# Nanobody variants against a bacterial DUF3800 domain-containing protein

The starting design is a nanobody (VHH) that sits across two stretches of a bacterial DUF3800 domain-containing protein, each running from a helix into a loop. All structures and binding changes here are computed rather than measured, with each outcome reflecting how a structure prediction rates that variant's interface.

Target sequence: MYLVYCDESGDDGYPYYSSELFVLTSIYMHDLSWKQNYDKMVNFRRKLKRDYGFPIKLEFHTKAFLTDKKPYRQFNWTENEKKQILYDLFNFIASLDIKIINTIINKKKIISPDYRVLETAVTYGTQRIENDLNQYCDKCVYDNICSECNFLIITDEGRIGKMRKVTRKIQKINYIPSKYGNPYHKEVKRIIEDLLPKNSKESYFLQVSDAIAYIVYLHVLINFNKGKLPNRVANKININDIANLLGIIRNRINFKAGPQNEFGLVIYPR

Starting nanobody: QVQLVESGGGLVQAEGSLRLSCLVSGDTTLNHVMGWYRQAPGKQREFVARINGRDITYYADSVRGRFTISKDNSKKTLYLQMGSLQPEDTAVYYCRLTLDEIYWGQGTQVTVSS

Predicted structure:
């Protein structure tokens, strides 16, 4: 069975919004890999504490970290130290036995006034996970007893209500056959249980999803929407750093989900 | 349980020197980030110096070249050697240790007279 940790960057509002983009990042791992991944996380957090004084119990909230919000300002890290911490984080992520899917809604390209940003992102993200995992169910002798392609979704407590409403809707959507095989009409069968809430302060893997989501947000903002880095971020990392960070983790990205771009991004609208 | 106790503060004339000590007690080593902070009356607590678990040091610009942070693992003691002291260095100086959480000492008063 697979565990999925998902988090987002940007607001899900439309047509009124504060962010041009909504990014939904999912990391997923086989349950047998969970302890090994967790041990790697503990060792990484010990390294951050030893080298930078990053407390083990302190949540790593990447946007807040890069913009010098509380509580990160009190550590008085240099700009180069903050950059190096972010690189160390992404090198650590690349060492995990995980797969990554990034689903992006580019609000600047939406035409329909009734576009449902969160529902669309969750639908396409979960379909991409199920499509990937279904390949492993075909190896099982008895499909009715095979659990290798089933998955649980874990998300932050603060967003659980919206996420559950959307996920329950997706699970109840009956397959309506399209003559031309429209993928969004396909039933999602492999999600087990309601979305499980976890406090992001107590979940390192939610903090991993948070970090990826924000770097993907910045990448798409710059390269797809001709935007600029926020001033507080630009003092620490540049456009080349963002590409390098995504390049570091590319061996963990599910490129089949978004095969037409450099980092396997699932961008909508098309 | 980890405790931090500062000592070595006092009254000193401008251009003088002081050495602050921070004794660490409890079940820990000094192979962690440790540092000195200070707080003048009516001001926010500010960074002075730190040393990491690999003995790499960093200083605030206002003290660079005048202050030296060091540690003695055998004595479980962090030091701040303060030279060329000025009246603006007058503050309560705090020792800090980072483990699973942040630990602070009680502080020691440094007063630099003109």
């Amino acid at each position: 069975m697979y565990l999925v940790y998902c988090d987002e960057s940007g607001d899900d509002g439309y047509p009124y919004y504060s962010s041009e983009l909504f990014v939904l990042t999912s990391i997923y791992m086989h349950d047998l890999s969970w302890k090994q991944n967790y041990d790697k996380m503990v060792n990484f957090r010990r390294k951050l504490k030893r080298d930078y004084g990053f407390p083990i119990k302190l949540e790593f909230h990447t946007k807040a970290f890069l913009t010098d919000k509380k509580p990160y300002r009190q550590f008085n890290w240099t700009e180069n130290e903050k950059k190096q911490i972010l690189y160390d984080l992404f090198n650590f992520i690349a060492s995990l036995d995980i797969k990554i899917i990034n689903t992006i809604i580019n609000k600047k390209k939406i035409i329909s006034p009734d576009y449902r940003v969160l529902e669309t992102a969750v639908t396409y993200g979960t379909q991409r996970i199920e499509n990937d995992l279904n390949q492993y169910c075909d190896k099982c002798v008895y499909d009715n007893i095979c659990s290798e392609c089933n998955f649980l979704i874990i998300t932050d407590e603060g967003r659980i209500g919206k996420m559950r409403k959307v996920t329950r809707k997706i699970q109840k959507i009956n397959y309506i056959p399209s003559k031309y095989g429209n993928p969004y009409h396909k039933e999602v069968k492999r999600i087990i249980e309601d979305l499980l809430p976890k406090n992001s302060k107590e979940s390192y893997f939610l903090q991993v999803s948070d970090a990826i989501a924000y770097i993907v947000y910045l990448h798409v903002l710059i390269n797809f929407n001709k935007g600029k880095l926020p001033n507080r971020v630009a003092n620490k990392i540049n456009i080349n750093d963002i590409a390098n960070l995504l390049g570091i983790i590319r061996n963990r990205i599910n490129f089949k989900a978004g095969p037409q771009n450099e980092f396997g991004l699932v961008i909508y609208p098309r | 349980q980890v405790q931090l106790v500062e000592s070595g503060g006092g009254l000193v004339q401008a251009e003088g020197s002081l050495r602050l000590s921070c004794l660490v007690s409890g079940d820990t080593t000094l192979n962690h980030v440790m540092g000195w902070y200070r707080q003048a009356p009516g001001k926010q607590r500010e960074f002075v110096a730190r040393i990491n678990g690999r003995d790499i040091t960093y200083y605030a610009d206002s003290v660079r070249g005048r202050f030296t942070i060091s540690k003695d693992n055998s004595k479980k003691t962090l030091y701040l050697q303060m030279g060329s002291l000025q009246p603006e260095d007058t503050a309560v100086y705090y020792c800090r240790l980072t483990l699973d959480e942040i630990y602070w000492g009680q502080g020691t008063q440094v007063t630099v007279s003109s």

Numbering is sequential along each chain and does not follow an antibody scheme.

Along the first stretch, binder V33 in CDR1 rests against target Y52 and G53. In CDR2, binder N52 hydrogen-bonds to the backbone of target D51, binder G53 pairs backbones with target R50, and binder R54 forms a salt bridge with target D51. In CDR3, binder T98 lies against target G53 and P55, while binder D100 and E101 form salt bridges with target K57.

Along the second stretch, binder Y37 and R96 hydrogen-bond to the backbone of target Q74, and binder F47 touches target N76. Binder R50 bonds to the backbone of target N76 and pairs with target E81. Binder I102 spans both stretches, touching target P55 and F75.

Every edit is to the nanobody. Each variant is compared with the reference, the best design up to that point, which is initially the starting design.

## 1. R96K

R96K in CDR3 scores far below the reference. The arginine hydrogen-bonds to the backbone of target Q74 and lies against target F75, whereas the lysine variant cannot be placed with confidence. Lysine keeps the charge but lacks the flat guanidinium group, so shape and hydrogen-bond geometry probably matter here.

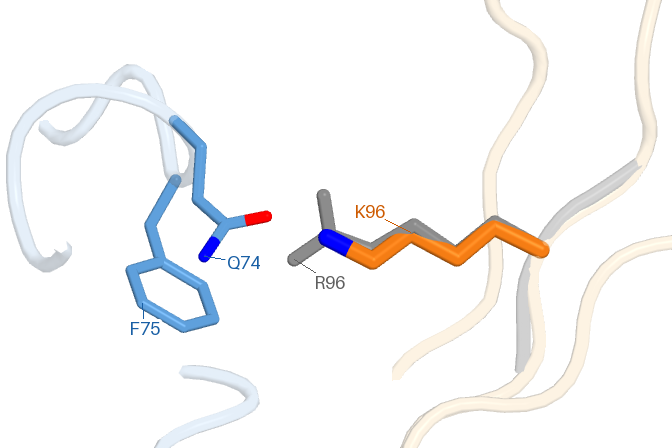
R96K, overlaid on the reference pose near target Q74 and F75, with the old side chain gray, the new one orange and target residues blue. The close-ups each come from a single predicted structure, whose polar contacts are dashed; the text goes by what most predictions agree on, which may be fewer bonds.

## 2. R54Y

R54Y in CDR2 is predicted to destabilize the complex severely. Binder R54 forms a salt bridge with target D51 while sitting close to the like charge of target R50. Tyrosine removes both the attraction and the possible repulsion, and no reliable pose emerges. The salt bridge appears to be worth more than the repulsion costs.

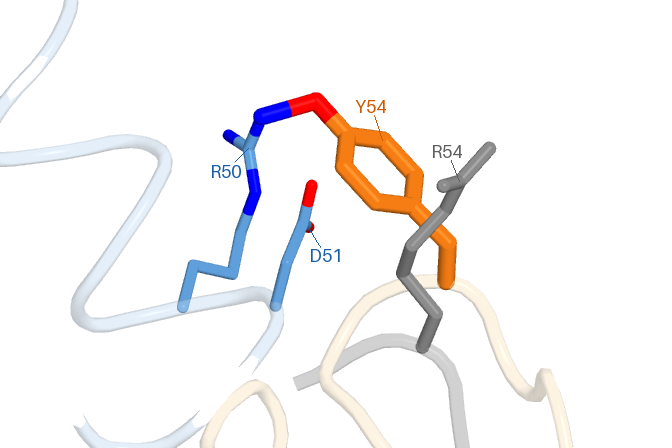
R54Y beside target R50 and D51.

## 3. T98R and E101D

Together, the CDR3 edits T98R and E101D score far below the reference. Binder T98 fits against target G53 and P55, and binder E101 pairs with target K57. The variant's placement is too uncertain to assign new contacts. Arginine may crowd the loop, or the shorter aspartate may reach the lysine poorly, but the two effects cannot be separated.

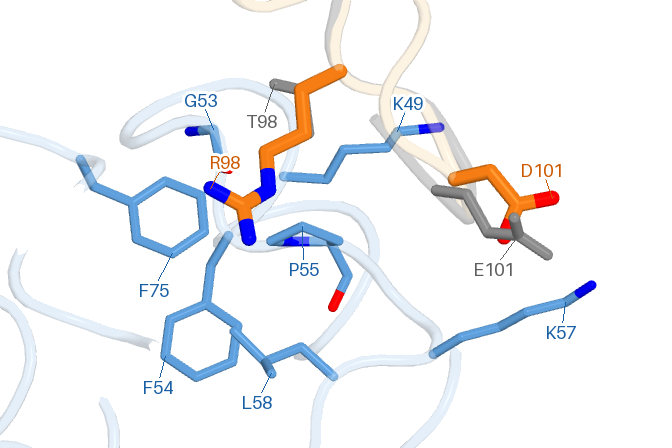
T98R and E101D, overlaid on the reference pose near target G53, P55 and K57.

## 4. Y58F

With Y58F in CDR2, the design scores far below the reference and loses a dependable pose. The edit removes only a hydroxyl group, and binder Y58 has no consistent target contact in the starting design. The contacts do not explain this result.

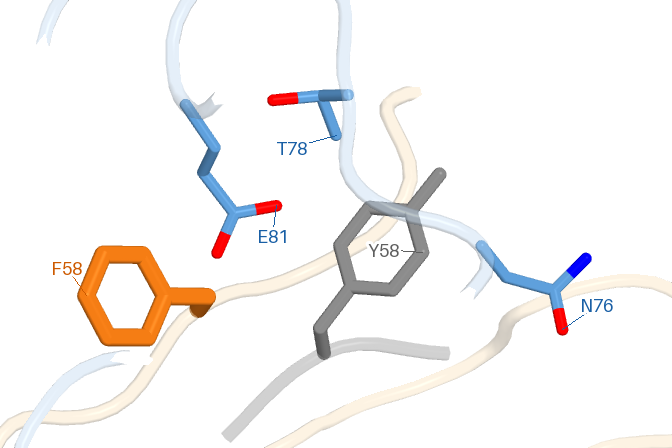
Y58F near target N76, T78 and E81.

## 5. N52T and R54E

Combining N52T and R54E in CDR2 is predicted to destabilize the complex greatly. Both original residues engage target D51, the asparagine through its backbone and the arginine through its charge. The variant has no trustworthy pose. Glutamate could in principle pair with target R50, but it would also repel target D51. The loss agrees with R54Y, although N52T may contribute.

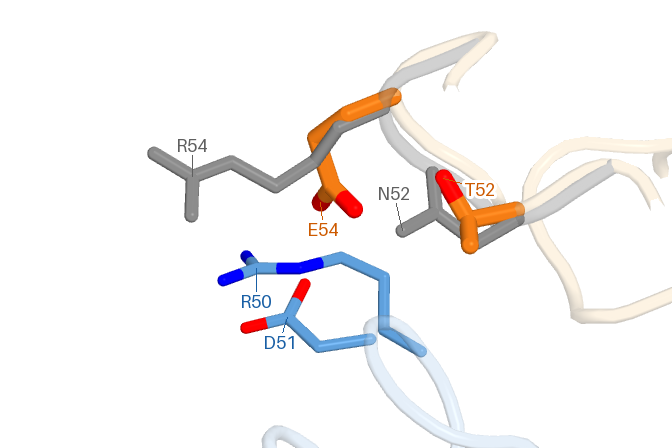
N52T and R54E, overlaid on the reference pose beside target R50 and D51.

## 6. H32N

H32N in CDR1 scores above the reference. The histidine only grazes target K49, while the asparagine settles against it. A backbone hydrogen bond also appears between binder L99 and target I56. The smaller polar side chain may suit the lysine and let CDR3 lie closer to the target loop. H32N is carried forward in the new reference.

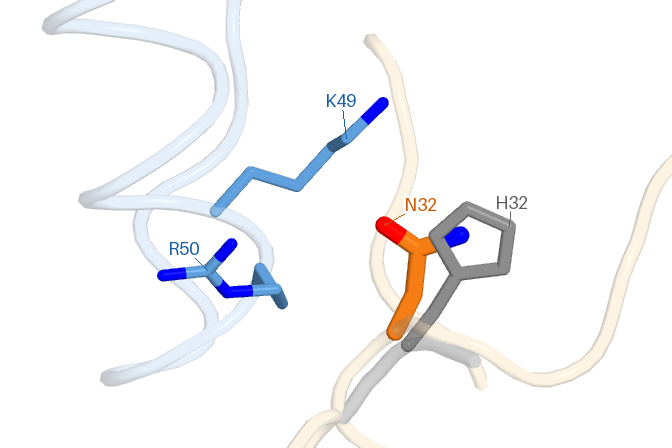
H32N next to target K49 and R50.

## 7. I102L

I102L in CDR3 scores far below the reference, which now carries H32N. Isoleucine touches target P55 and F75, whereas leucine here leaves P55 and touches Q74 and F75.

Other contacts shift too. Binder N32 loses target K49, binder Y37 trades its hydrogen bond to target Q74 for contact with N76, and binder F47 loses target N76. Binder R54 gains contact with target R50, and binder R96 bonds to the backbone of target F75. In this background, the altered branching seems to seat the nanobody less favorably. The reference is unchanged.

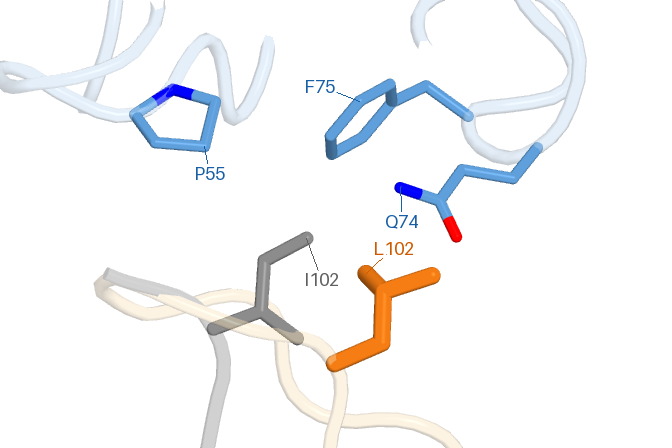
I102L among target P55, Q74 and F75.

## 8. Y58R

Y58R in CDR2 scores about level with the reference. In the H32N design, binder Y58 touches and hydrogen-bonds to target E81. Arginine instead bonds to the backbone of target N76 and rests against T78, apparently an even exchange. Both residues can donate a side-chain hydrogen bond, which phenylalanine cannot, though Y58F was tested in a different background. Tyrosine is retained.

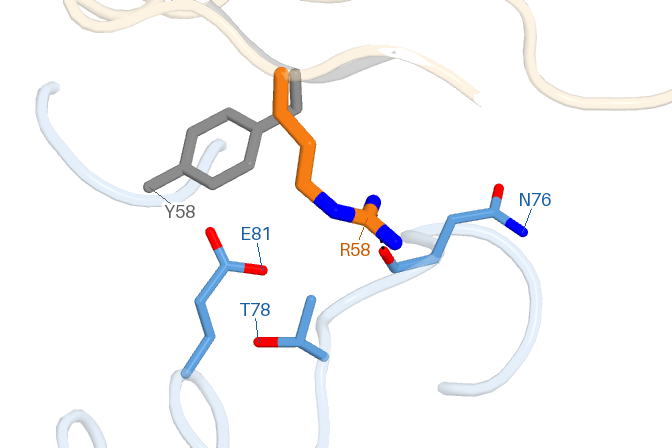
Y58R near target N76, T78 and E81.

## 9. V33I

A large destabilization is predicted for V33I in CDR1. Valine sits against target Y52 and G53, where the helix gives way to a loop, and the isoleucine variant finds no convincing placement. Because glycine has no side chain, the valine approaches the target backbone directly, and there may be no room for another carbon.

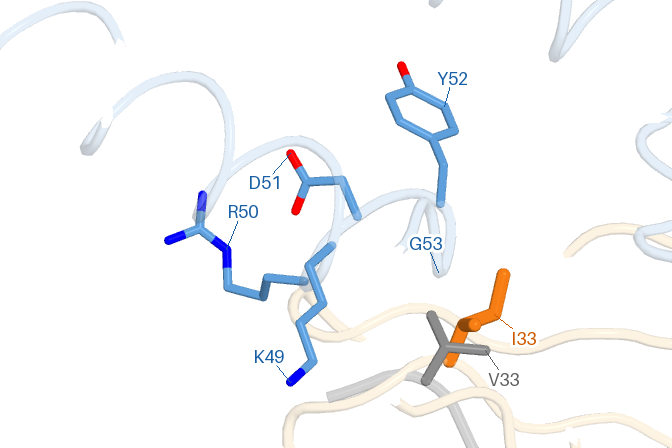
V33I beside target Y52 and G53 and the preceding helix residues.

## 10. N32D and I102D

The variant with N32D in CDR1 and I102D in CDR3 scores far below the reference. The original residues contact target K49 and the target P55–F75 patch, respectively, and the new pose is unreliable. Aspartate could complement the lysine, but a charge against proline and phenylalanine is usually costly. I102D is the likelier cause, although this variant does not isolate it.

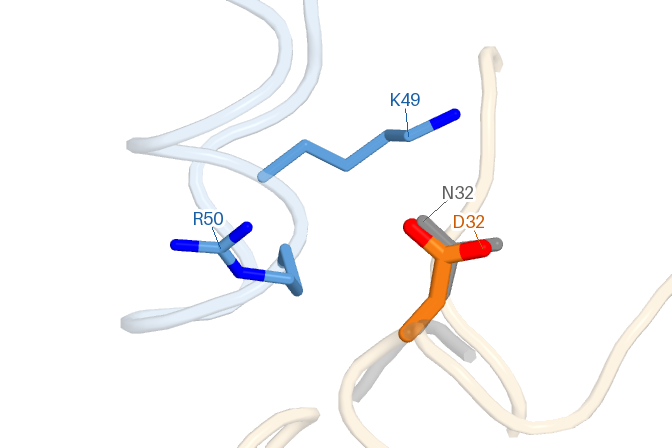
N32D, one of the two edits, near target K49 and R50.

## 11. T29D and E101Y

T29D in CDR1 and E101Y in CDR3 are together predicted to stabilize the complex. Binder position 29 makes no persistent target contact before or after. At binder position 101, tyrosine gives up the salt bridge but stays against target K57, plausibly along the lysine's hydrocarbon portion. Binder N32 also gains a hydrogen bond to target K49. Neither edit can be credited alone, and both enter the new reference.

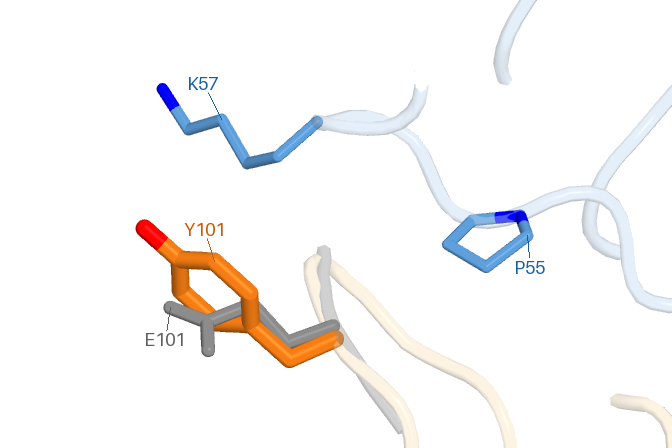
E101Y, one of the two edits, near target P55 and K57.

## 12. N32D and Y101L

N32D in CDR1 with Y101L in CDR3 leaves predicted stability essentially unchanged. Aspartate replaces the hydrogen bond to target K49 with a salt bridge, leucine maintains contact with target K57, and binder D100 regains its salt bridge with that lysine. The added charge pairs bring no net benefit, though the edits could offset each other. Tolerance of N32D here further implicates I102D in variant 10. Neither edit is kept.

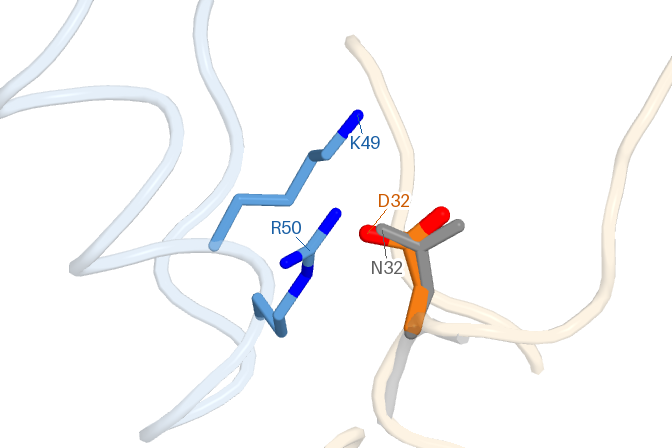
N32D, from the pair with Y101L, beside target K49 and R50.

## 13. G53Y

G53Y in CDR2 scores below the reference. The glycine makes a backbone hydrogen bond with target R50. Tyrosine loses it, instead lying against target R50 and D51 and hydrogen-bonding to D51. Binder N52 loses its packing against target D51, and binder Y58 moves from target E81 to T78. The ring seems to gain its contacts by displacing the rest of CDR2, so glycine stays.

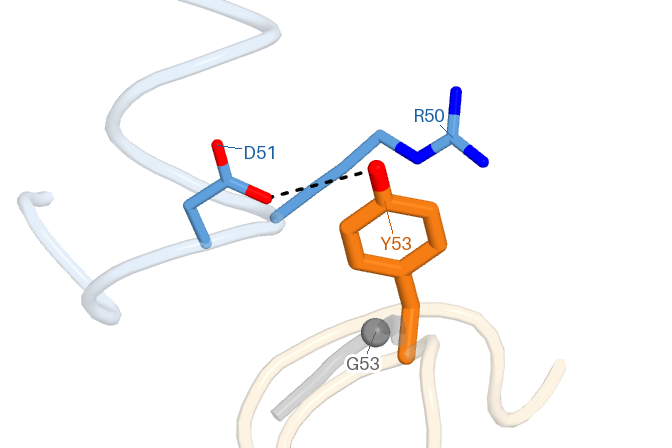
G53Y against target R50 and D51.

## 14. T98Y

T98Y in CDR3 is predicted to destabilize the complex sharply. Threonine nestles against target G53 and P55, while tyrosine leaves the nanobody's position uncertain. This single edit suggests that the site cannot accommodate a bulky side chain, which would also fit the loss seen in the variant containing T98R.

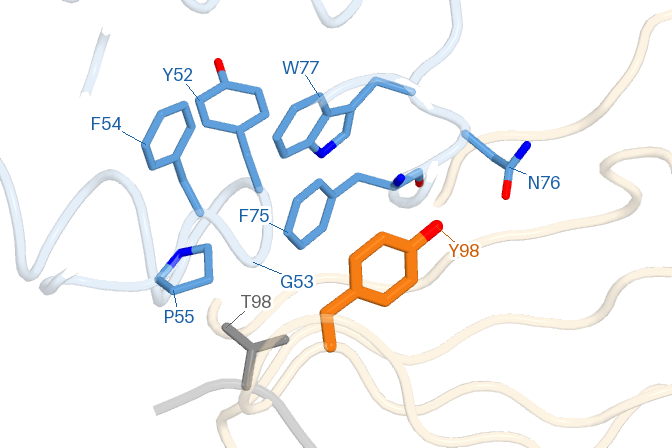
T98Y near target G53, P55, F75 and neighboring residues.

## 15. I102L

I102L, now made alongside T29D, H32N and E101Y, scores above the reference. Leucine keeps both of isoleucine's contacts, target P55 and F75, and adds target Q74. In variant 7, the same edit lost P55 and disturbed contacts elsewhere. The backgrounds differ only by T29D and E101Y, so the adjacent tyrosine may help position the leucine, although this is not isolated. The edit is carried forward.

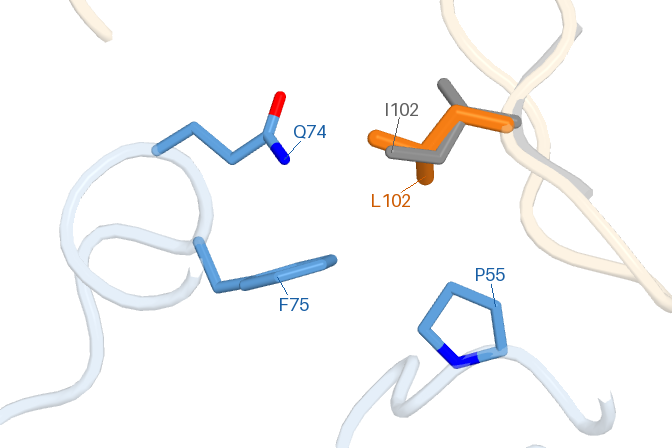
I102L in the background containing T29D and E101Y, among target P55, Q74 and F75.

## The final design

Variant 15 is the best overall. It carries T29D, H32N, E101Y and I102L, scores far above the starting design, and has a confidently predicted interface.

Final nanobody: QVQLVESGGGLVQAEGSLRLSCLVSGDTDLNNVMGWYRQAPGKQREFVARINGRDITYYADSVRGRFTISKDNSKKTLYLQMGSLQPEDTAVYYCRLTLDYLYWGQGTQVTVSS

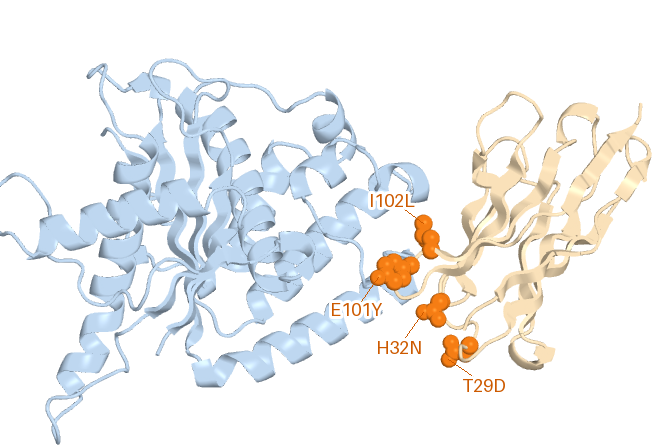
The final complex, with the target pale blue, the binder pale orange and side chains that differ from the start as orange spheres.

## What the predictions favor for this target

Along target K49–G53, the predictions favor a close fit with a few polar contacts. Binder position 32 suits a compact polar residue facing target K49, with asparagine preferred over histidine. Valine at binder 33 and glycine at binder 53 fare better than the larger replacements tried. Binder N52 and R54 engage target D51, and both variants that remove the arginine score much lower.

Along target P55–K57, the favored CDR3 has a small threonine at binder 98 and backbone hydrogen bonds from binder L99 and D100 to target I56 and K57. Binder 101 need not be acidic, since designs with tyrosine or leucine against target K57 also score well. Binder 102 suits a branched hydrophobic residue spanning target P55 and F75, with the choice of leucine or isoleucine depending on the surrounding sequence.

Along target Q74–E81, the predictions favor arginine at binder 96 for the Q74 backbone and a hydrogen-bond donor, tyrosine or arginine, at binder 58. Binder Y37, F47 and R50 complete this part of the interface but were never varied.

The changes to avoid are added bulk at binder 33, 53 and 98, loss of the arginines at 54 and 96, and probably a charge at 102. Conservative edits warrant caution too, because R96K, Y58F and V33I each carry a large predicted cost.